# Editing a nanobody against a tetratricopeptide repeat protein

The target was a tetratricopeptide repeat protein from *Phocaeicola plebeius*.

Target sequence: MDKVFACFSDAAKSGVLEAQYELVVCYRCGEGTEQDIRTAMYWYEKAADQGYLQAYQNMGIVYQNGLGDVPIDYDKAFICFKKAAEEESPDAYFCVGNCYLNGLGVDKNVKEAAAWFKKAAEKGEPDSMFHLAWMYQEGIGVEKNDELSEDYLYKAVKAGWEPAIKIMEEKD

Starting nanobody, numbered sequentially rather than by an antibody scheme: QVQLVESGGGLVRTGGSLRLSCAASGSSLKYSAVKWYRQAPGLQREWIATIAIYGFAEYASSVEGRFTGSRENEETVYLYLNNLEPEDTAVYYCEVRKLGSTKTYWGQGTQVTVSS

Co-folded model of the target and the binder:
Amino acid sequence: MDKVFACFSDAAKSGVLEAQYELVVCYRCGEGTEQDIRTAMYWYEKAADQGYLQAYQNMGIVYQNGLGDVPIDYDKAFICFKKAAEEESPDAYFCVGNCYLNGLGVDKNVKEAAAWFKKAAEKGEPDSMFHLAWMYQEGIGVEKNDELSEDYLYKAVKAGWEPAIKIMEEKD
Amino acid sequence: QVQLVESGGGLVRTGGSLRLSCAASGSSLKYSAVKWYRQAPGLQREWIATIAIYGFAEYASSVEGRFTGSRENEETVYLYLNNLEPEDTAVYYCEVRKLGSTKTYWGQGTQVTVSS
């Protein structure tokens, strides 16, 4: 047993949040122990119980994509992202919006998707700005509006979003 | 300059399947919505699908559940046609508009013929 891993494990069991976070990395990546995604999920929950709500965001990603012997579960992913969104996280807002856009763990609803992307964009989340630029150009979930589309594309560029920057460079 | 080529059409029996391709030469479709249309002889061109840049897709009610769009690489967008019926016989076209552009591009079309 790796001595560093043993220290993280002992501290995590004693409730040290930073150790719980490190222990998740150990189990998720197989560092100092065999990879064990289900045990990583257990420690995500313990960290979330102590107010580390980023854990719900990370759990949502595991459920949405599947990892190790944790299968894809869109319903659980959506619940996790909704919990992460309670803390007004822009990343969580984007993830909830994406669930509505693609019907992942919730019925597809493009109007809800746009509303969640707007909340994320208001907090500076650039992927949501890029999504909204496209949605306004095509009239998806919103009334078609080329002016708003261009505004959101420009905002995504200002936020450093590489796909948006590349598009604007091609326009000259 | 963008040149669009539709391909994958052909003759198929009722209940059969085809895969249509919309490919760009000289440009990527990564950041472009691709719309599919079809035109039967003597009829107006009809919208049938929109395949978005993030995997989102919409379908006309006449093809929903039977046709599926897919993005499998940055240069080609596919439209899978399943459970084809004679009423699906038409020339199929793709239309592309890049994000942030006012220009729209069309291909030459690919013929789909569904026999009884």

All structures, and every gain, loss or retention of binding, were computed rather than measured.

## 1. L99A

The CDR3 edit L99A was predicted to weaken binding severely. Leucine had nestled among target F130, A133, W134, Q137 and I167, a largely hydrophobic helical surface, whereas the alanine variant could not be placed reliably. A methyl group was probably too small to fill that space. The starting design remained the incumbent.

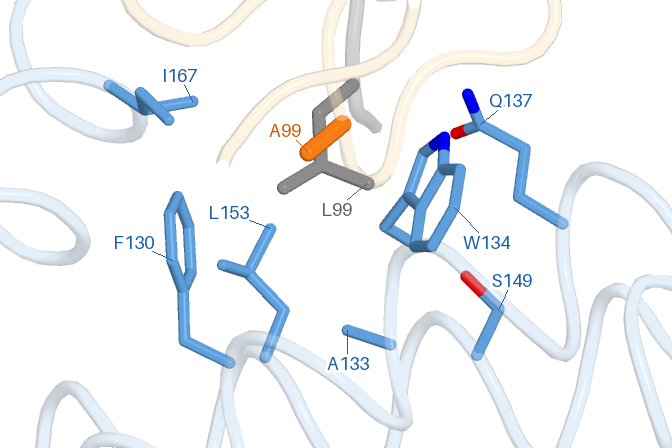
L99A near target F130, A133, W134 and I167, with the old side chain gray, the new one orange and target residues blue. The close-ups each come from a single predicted structure, whose polar contacts are dashed; the text counts only contacts that most of the models share.

## 2. K35I/G55L/A57L

Combining K35I in CDR1 with G55L/A57L in CDR2 was computed to be unfavorable. Binder K35 had formed a salt bridge with target E138, while G55 and A57 had only grazed target N102 and K108, respectively. The variant had no dependable bound structure and was dropped. Loss of the charge pair or crowding by the leucines could have been responsible.

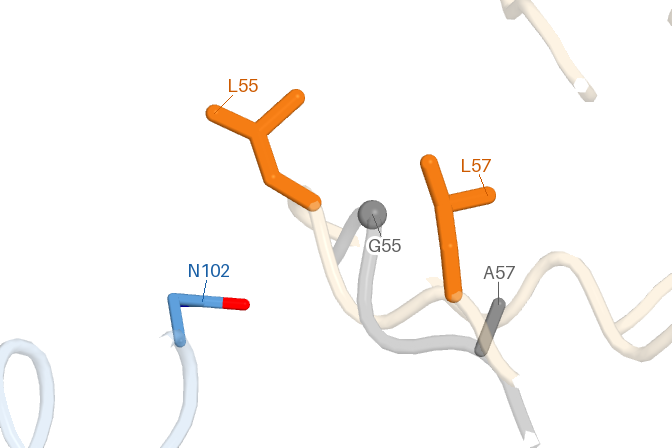
The G55L/A57L edits beside target N102.

## 3. A52G/F56I/L99K

Predicted affinity fell sharply with A52G/F56I/L99K, spanning CDR2 and CDR3. In the incumbent, A52, F56 and L99 all touched target W134, and F56 also lay against target L101, K108, V110 and I140. The new contacts were uncertain. Burying a charged lysine in the leucine's hydrophobic site was a plausible cost, though it could not be separated from the other edits. None was kept.

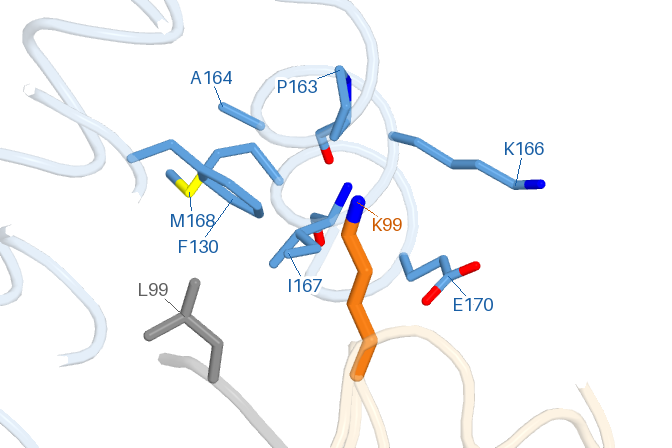
L99K, with the variant laid onto the earlier design's pose, near target F130, P163, I167 and E170.

## 4. A33T

A33T, in CDR1, was predicted to strengthen binding. Alanine had rested against target E138; threonine preserved that contact and added a hydrogen bond to target W134. Its hydroxyl apparently supplied a polar partner for the tryptophan while adding little bulk. This variant became the incumbent.

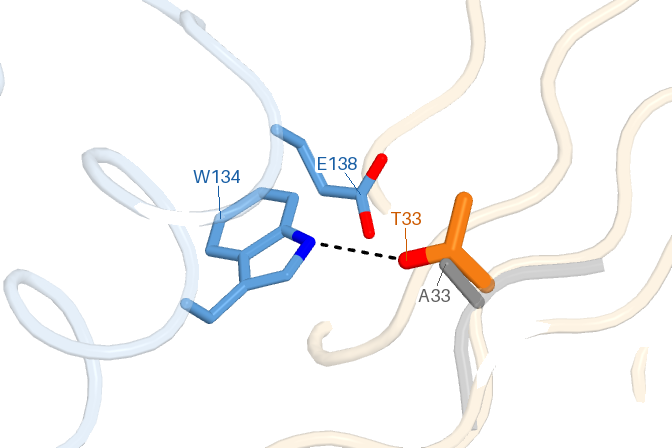
A33T with target W134 and E138.

## 5. Y31V/F56V/R97Q

With an edit in each CDR, Y31V/F56V/R97Q was much less likely to bind, by the model. Binder Y31 had covered target F130, P163 and I167, F56 had occupied the patch around target L101 and I140, and R97 had paired with target D146. No trustworthy complex emerged. The valines offered less surface than the rings and glutamine lacked the charge, so any of the edits might have contributed. The incumbent stood.

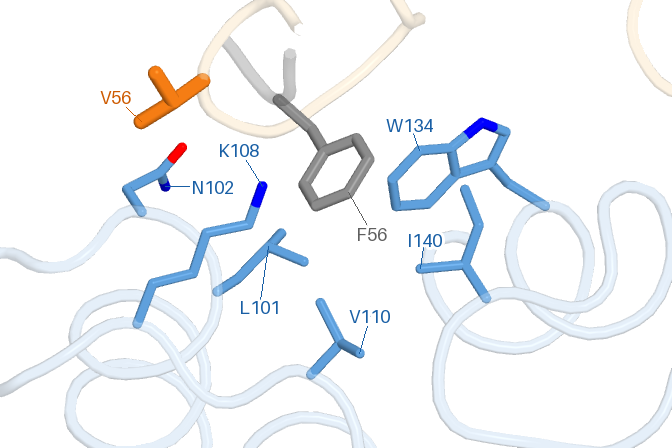
F56V among target L101, K108, V110, W134 and I140.

## 6. Y31K/G55M/R97K

Y31K/G55M/R97K, again spread over all the CDRs, was expected to hurt binding badly and was discarded. It removed the binder's ring from target F130, P163 and I167, added bulk near target N102, and replaced the arginine that met target Q137 and D146. Lysine retained the positive charge at position 97, but not arginine's reach or flat hydrogen-bonding group. With the binding geometry unresolved, the share of each edit remained unknown.

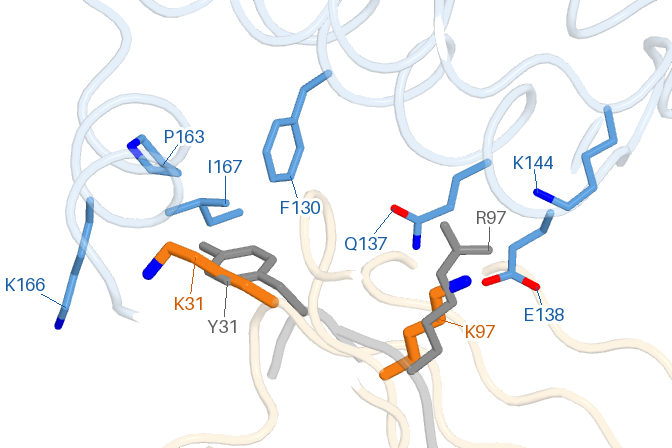
Y31K/R97K with target F130, Q137, K144, P163 and I167.

## 7. G100D

The single CDR3 edit G100D was computed to be strongly unfavorable. The glycine backbone had hydrogen-bonded to target Q137 and K171, and the aspartate variant found no convincing placement. The loop may have needed glycine's flexibility or small size to approach so closely; repulsion from nearby target E150 was another possibility. Glycine was retained.

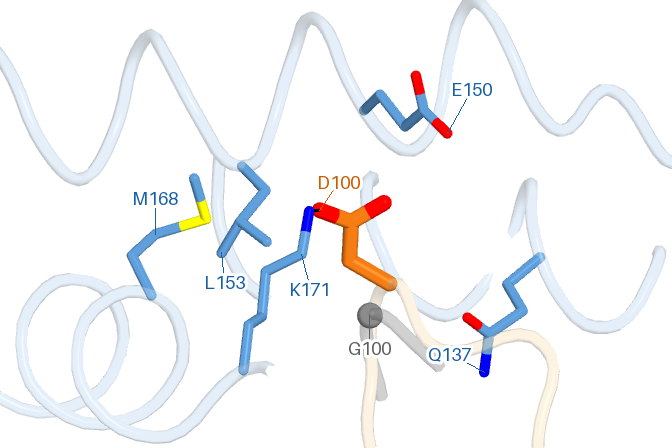
G100D near target Q137, E150 and K171.

## 8. A52G/L99F

Pairing A52G in CDR2 with L99F in CDR3 left predicted affinity essentially unchanged. Phenylalanine kept the leucine's contacts with target F130, A133, W134 and I167 and also reached target L153, suggesting that the site could accept a larger hydrophobic group. Glycine, however, made only faint contact with target W134. Elsewhere, binder F56 lost touch with target V110, and binder K98 lost its salt bridge to target E170. Gains and losses may have cancelled, and neither edit was adopted here.

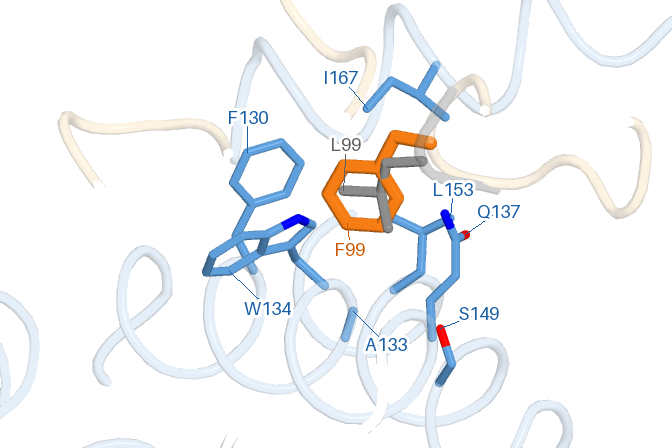
L99F among target F130, A133, W134, L153 and I167.

## 9. Y54N

Predicted affinity increased with Y54N in CDR2. Tyrosine had leaned on target F130 and H131, whereas asparagine hydrogen-bonded to H131 and lay against target W134. The surroundings adjusted too: binder I53 gained contact with target F130, binder E58 with target I140 and binder L99 with target Q137, although T33 lost its hydrogen bond to target W134. A compact amide seemed to suit the histidine while letting neighboring side chains settle closer. Y54N joined A33T in the incumbent.

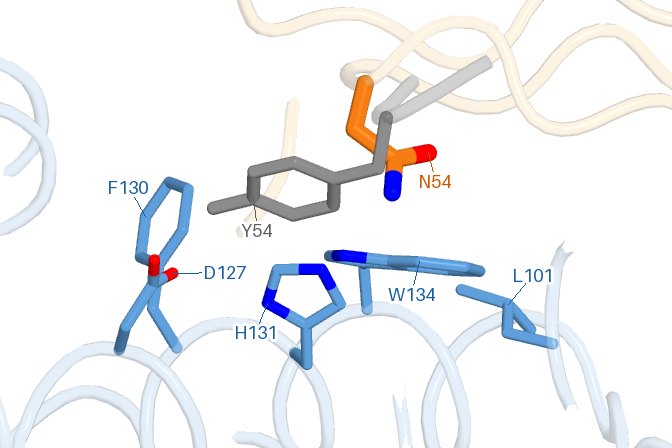
Y54N beside target F130, H131 and W134.

## 10. F56M/L99F/S101R

F56M/L99F/S101R, in CDR2 and CDR3, was predicted to weaken binding greatly and was set aside. Binder F56 and L99 had both bordered target W134, while S101 had merely brushed target Q137; the replacements could not be located with confidence. Because L99F had been tolerated alongside A52G, suspicion fell more on the lost ring at position 56 or the long, charged arginine at 101. The background had changed, however, so that inference was tentative.

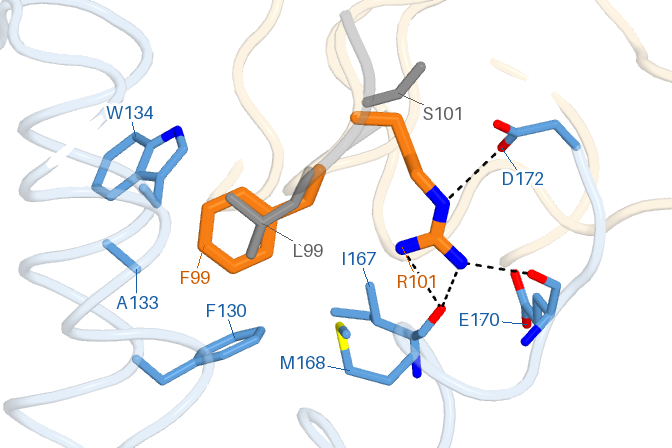
L99F/S101R with target F130, W134, I167, E170 and D172.

## 11. Y31F/L99N

The model rated Y31F/L99N, in CDR1 and CDR3, far less likely to bind. Binder Y31 had contacted target F130, P163, K166 and I167, and L99 had filled the adjoining hydrophobic site as far as target L153. The variant's orientation was indeterminate. Since phenylalanine preserved the ring at position 31, the short, polar asparagine was the likelier cause, in keeping with the result for L99A. The incumbent was unchanged.

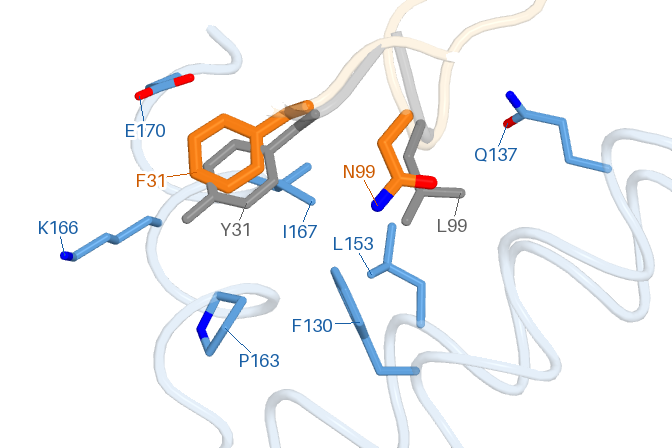
Y31F/L99N, with the variant superimposed on the earlier design's pose, near target F130, L153, P163 and I167.

## 12. I53F/K98F

Together, I53F in CDR2 and K98F in CDR3 were computed to be favorable. Like isoleucine, F53 met target F130 and W134, perhaps fitting those aromatic residues better with its flat ring. Position 98 exchanged a salt bridge to target E170 for a backbone hydrogen bond to target Q137, which suggested a shift of the loop rather than a direct role for the new ring.

Binder T33 recovered its hydrogen bond to target W134 and N54 settled against target H131. Meanwhile, binder E58 withdrew from target I140, and L99 from target Q137 and L153. Both edits were carried forward, their separate contributions unknown.

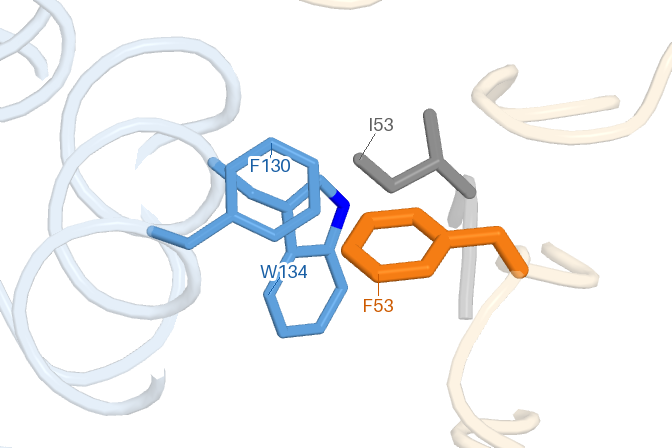
I53F with target F130 and W134.

## 13. A52G/T102R/K103E

A52G in CDR2, combined with T102R/K103E in CDR3, was expected to help binding. Threonine had made no persistent contact, but R102 formed a salt bridge with target E150, on an acidic stretch of helix. Position 103 had no stable target partner before or after. G52 largely gave up alanine's contact with target W134, while binder T33 gained a hydrogen bond to target E138 and F53 reached target H131. The new charge pair was an attractive explanation, but it was not tested alone. All three edits entered the incumbent.

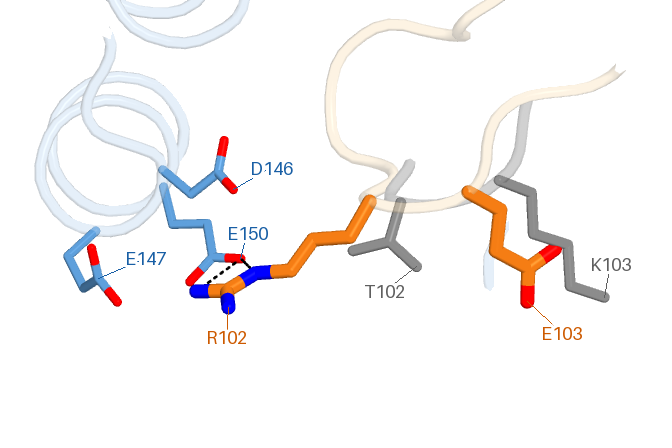
T102R/K103E near target D146, E147 and E150.

## 14. G52L/R102Y

With G52L in CDR2 and R102Y in CDR3, predicted affinity decreased steeply. Tyrosine lay against target D146 and E150 and hydrogen-bonded to the latter, but could not replace arginine's salt bridge. Where glycine had skimmed target W134, leucine reached target I140. Binder L99 regained target L153, yet T33 lost its hydrogen bond to target W134, and N54 lost its packing against target H131 and W134. The missing charge, crowding around the tryptophan, or both probably outweighed the new contacts. The variant was rejected.

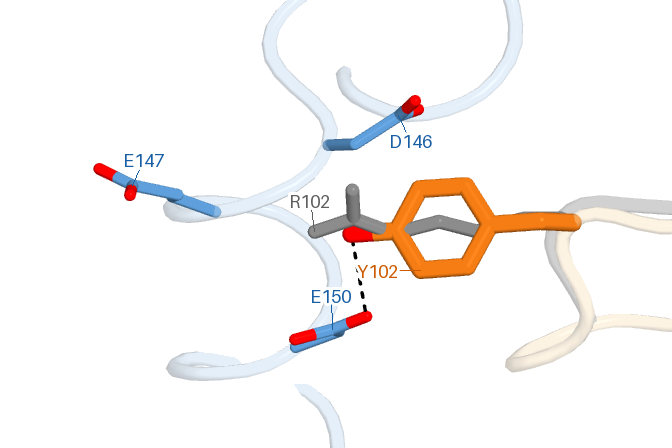
R102Y beside target D146, E147 and E150.

## 15. S101Y

S101Y, in CDR3, was computed to be roughly neutral. Serine had scarcely reached target Q137, whereas tyrosine rested on target K171. Contact with a flexible lysine at the edge of the site may have been worth little, and the incumbent kept its serine.

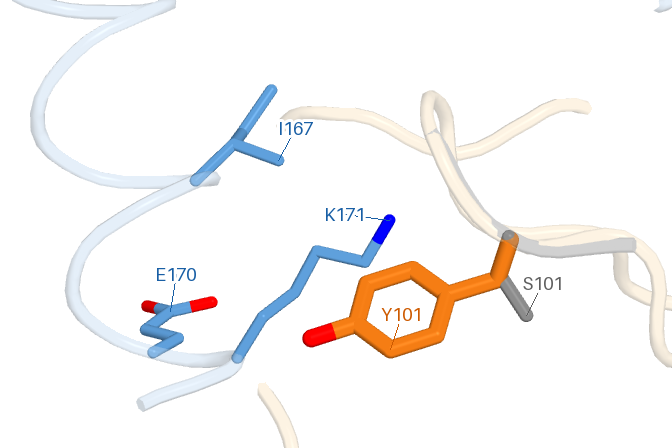
S101Y near target I167, E170 and K171.

## 16. Y31K

On its own, the CDR1 edit Y31K was predicted to weaken binding. Tyrosine had spanned target F130, P163 and I167, but lysine retained only I167. A slender, charged chain seemed a poor substitute for a broad ring on this nonpolar surface, and the tyrosine stayed.

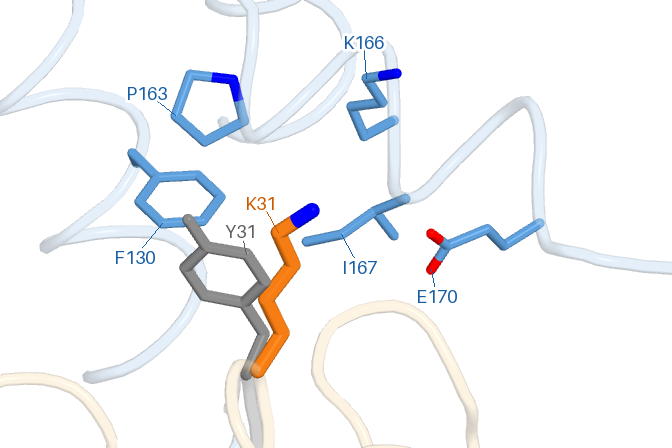
Y31K with target F130, P163, K166 and I167.

## The resulting design and the target's preferences

The best design carried A33T/A52G/I53F/Y54N/K98F/T102R/K103E. Its interface was modelled with confidence, and it was predicted to be far more likely to bind than the starting nanobody.

Final sequence: QVQLVESGGGLVRTGGSLRLSCAASGSSLKYSTVKWYRQAPGLQREWIATIGFNGFAEYASSVEGRFTGSRENEETVYLYLNNLEPEDTAVYYCEVRFLGSRETYWGQGTQVTVSS

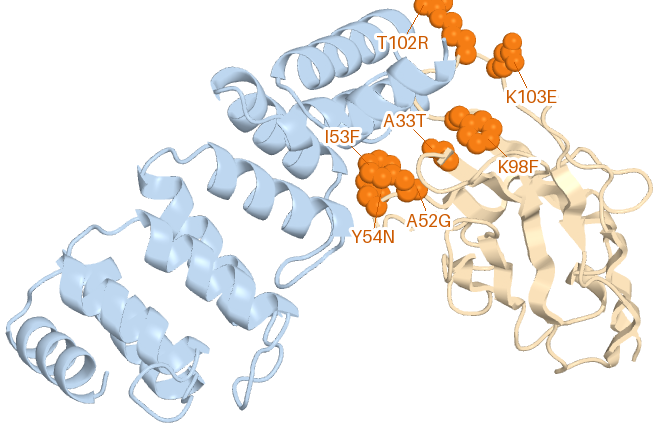
The whole final complex, with the target pale blue, the binder pale orange and side chains that differ from the start as orange spheres.

The predictions favored hydrophobic coverage of the surface around target F130, W134 and I167. On the binder, this meant leucine at 99, with phenylalanine tolerated in one combination, and aromatic rings at 31, 53 and 56. Single edits supported the choices at 31 and 99, whereas evidence for 53 and 56 came from combinations. Compact polar side chains were favored alongside this core, with binder T33 hydrogen-bonding to target W134 and E138, and binder N54 to target H131.

Around these contacts, the favored design matched acidic target residues with positive charges: binder K35 with E138, R97 with D146 and R102 with E150. Its backbone at F98 and G100 engaged target Q137, and G100 also bonded to target K171.

The predictions argued against small or polar residues at binder position 99, aspartate at 100 and lysine at 31. Less directly, they discouraged removing the ring at 56, placing leucine at 52 or giving up the positive charges at 35, 97 and 102.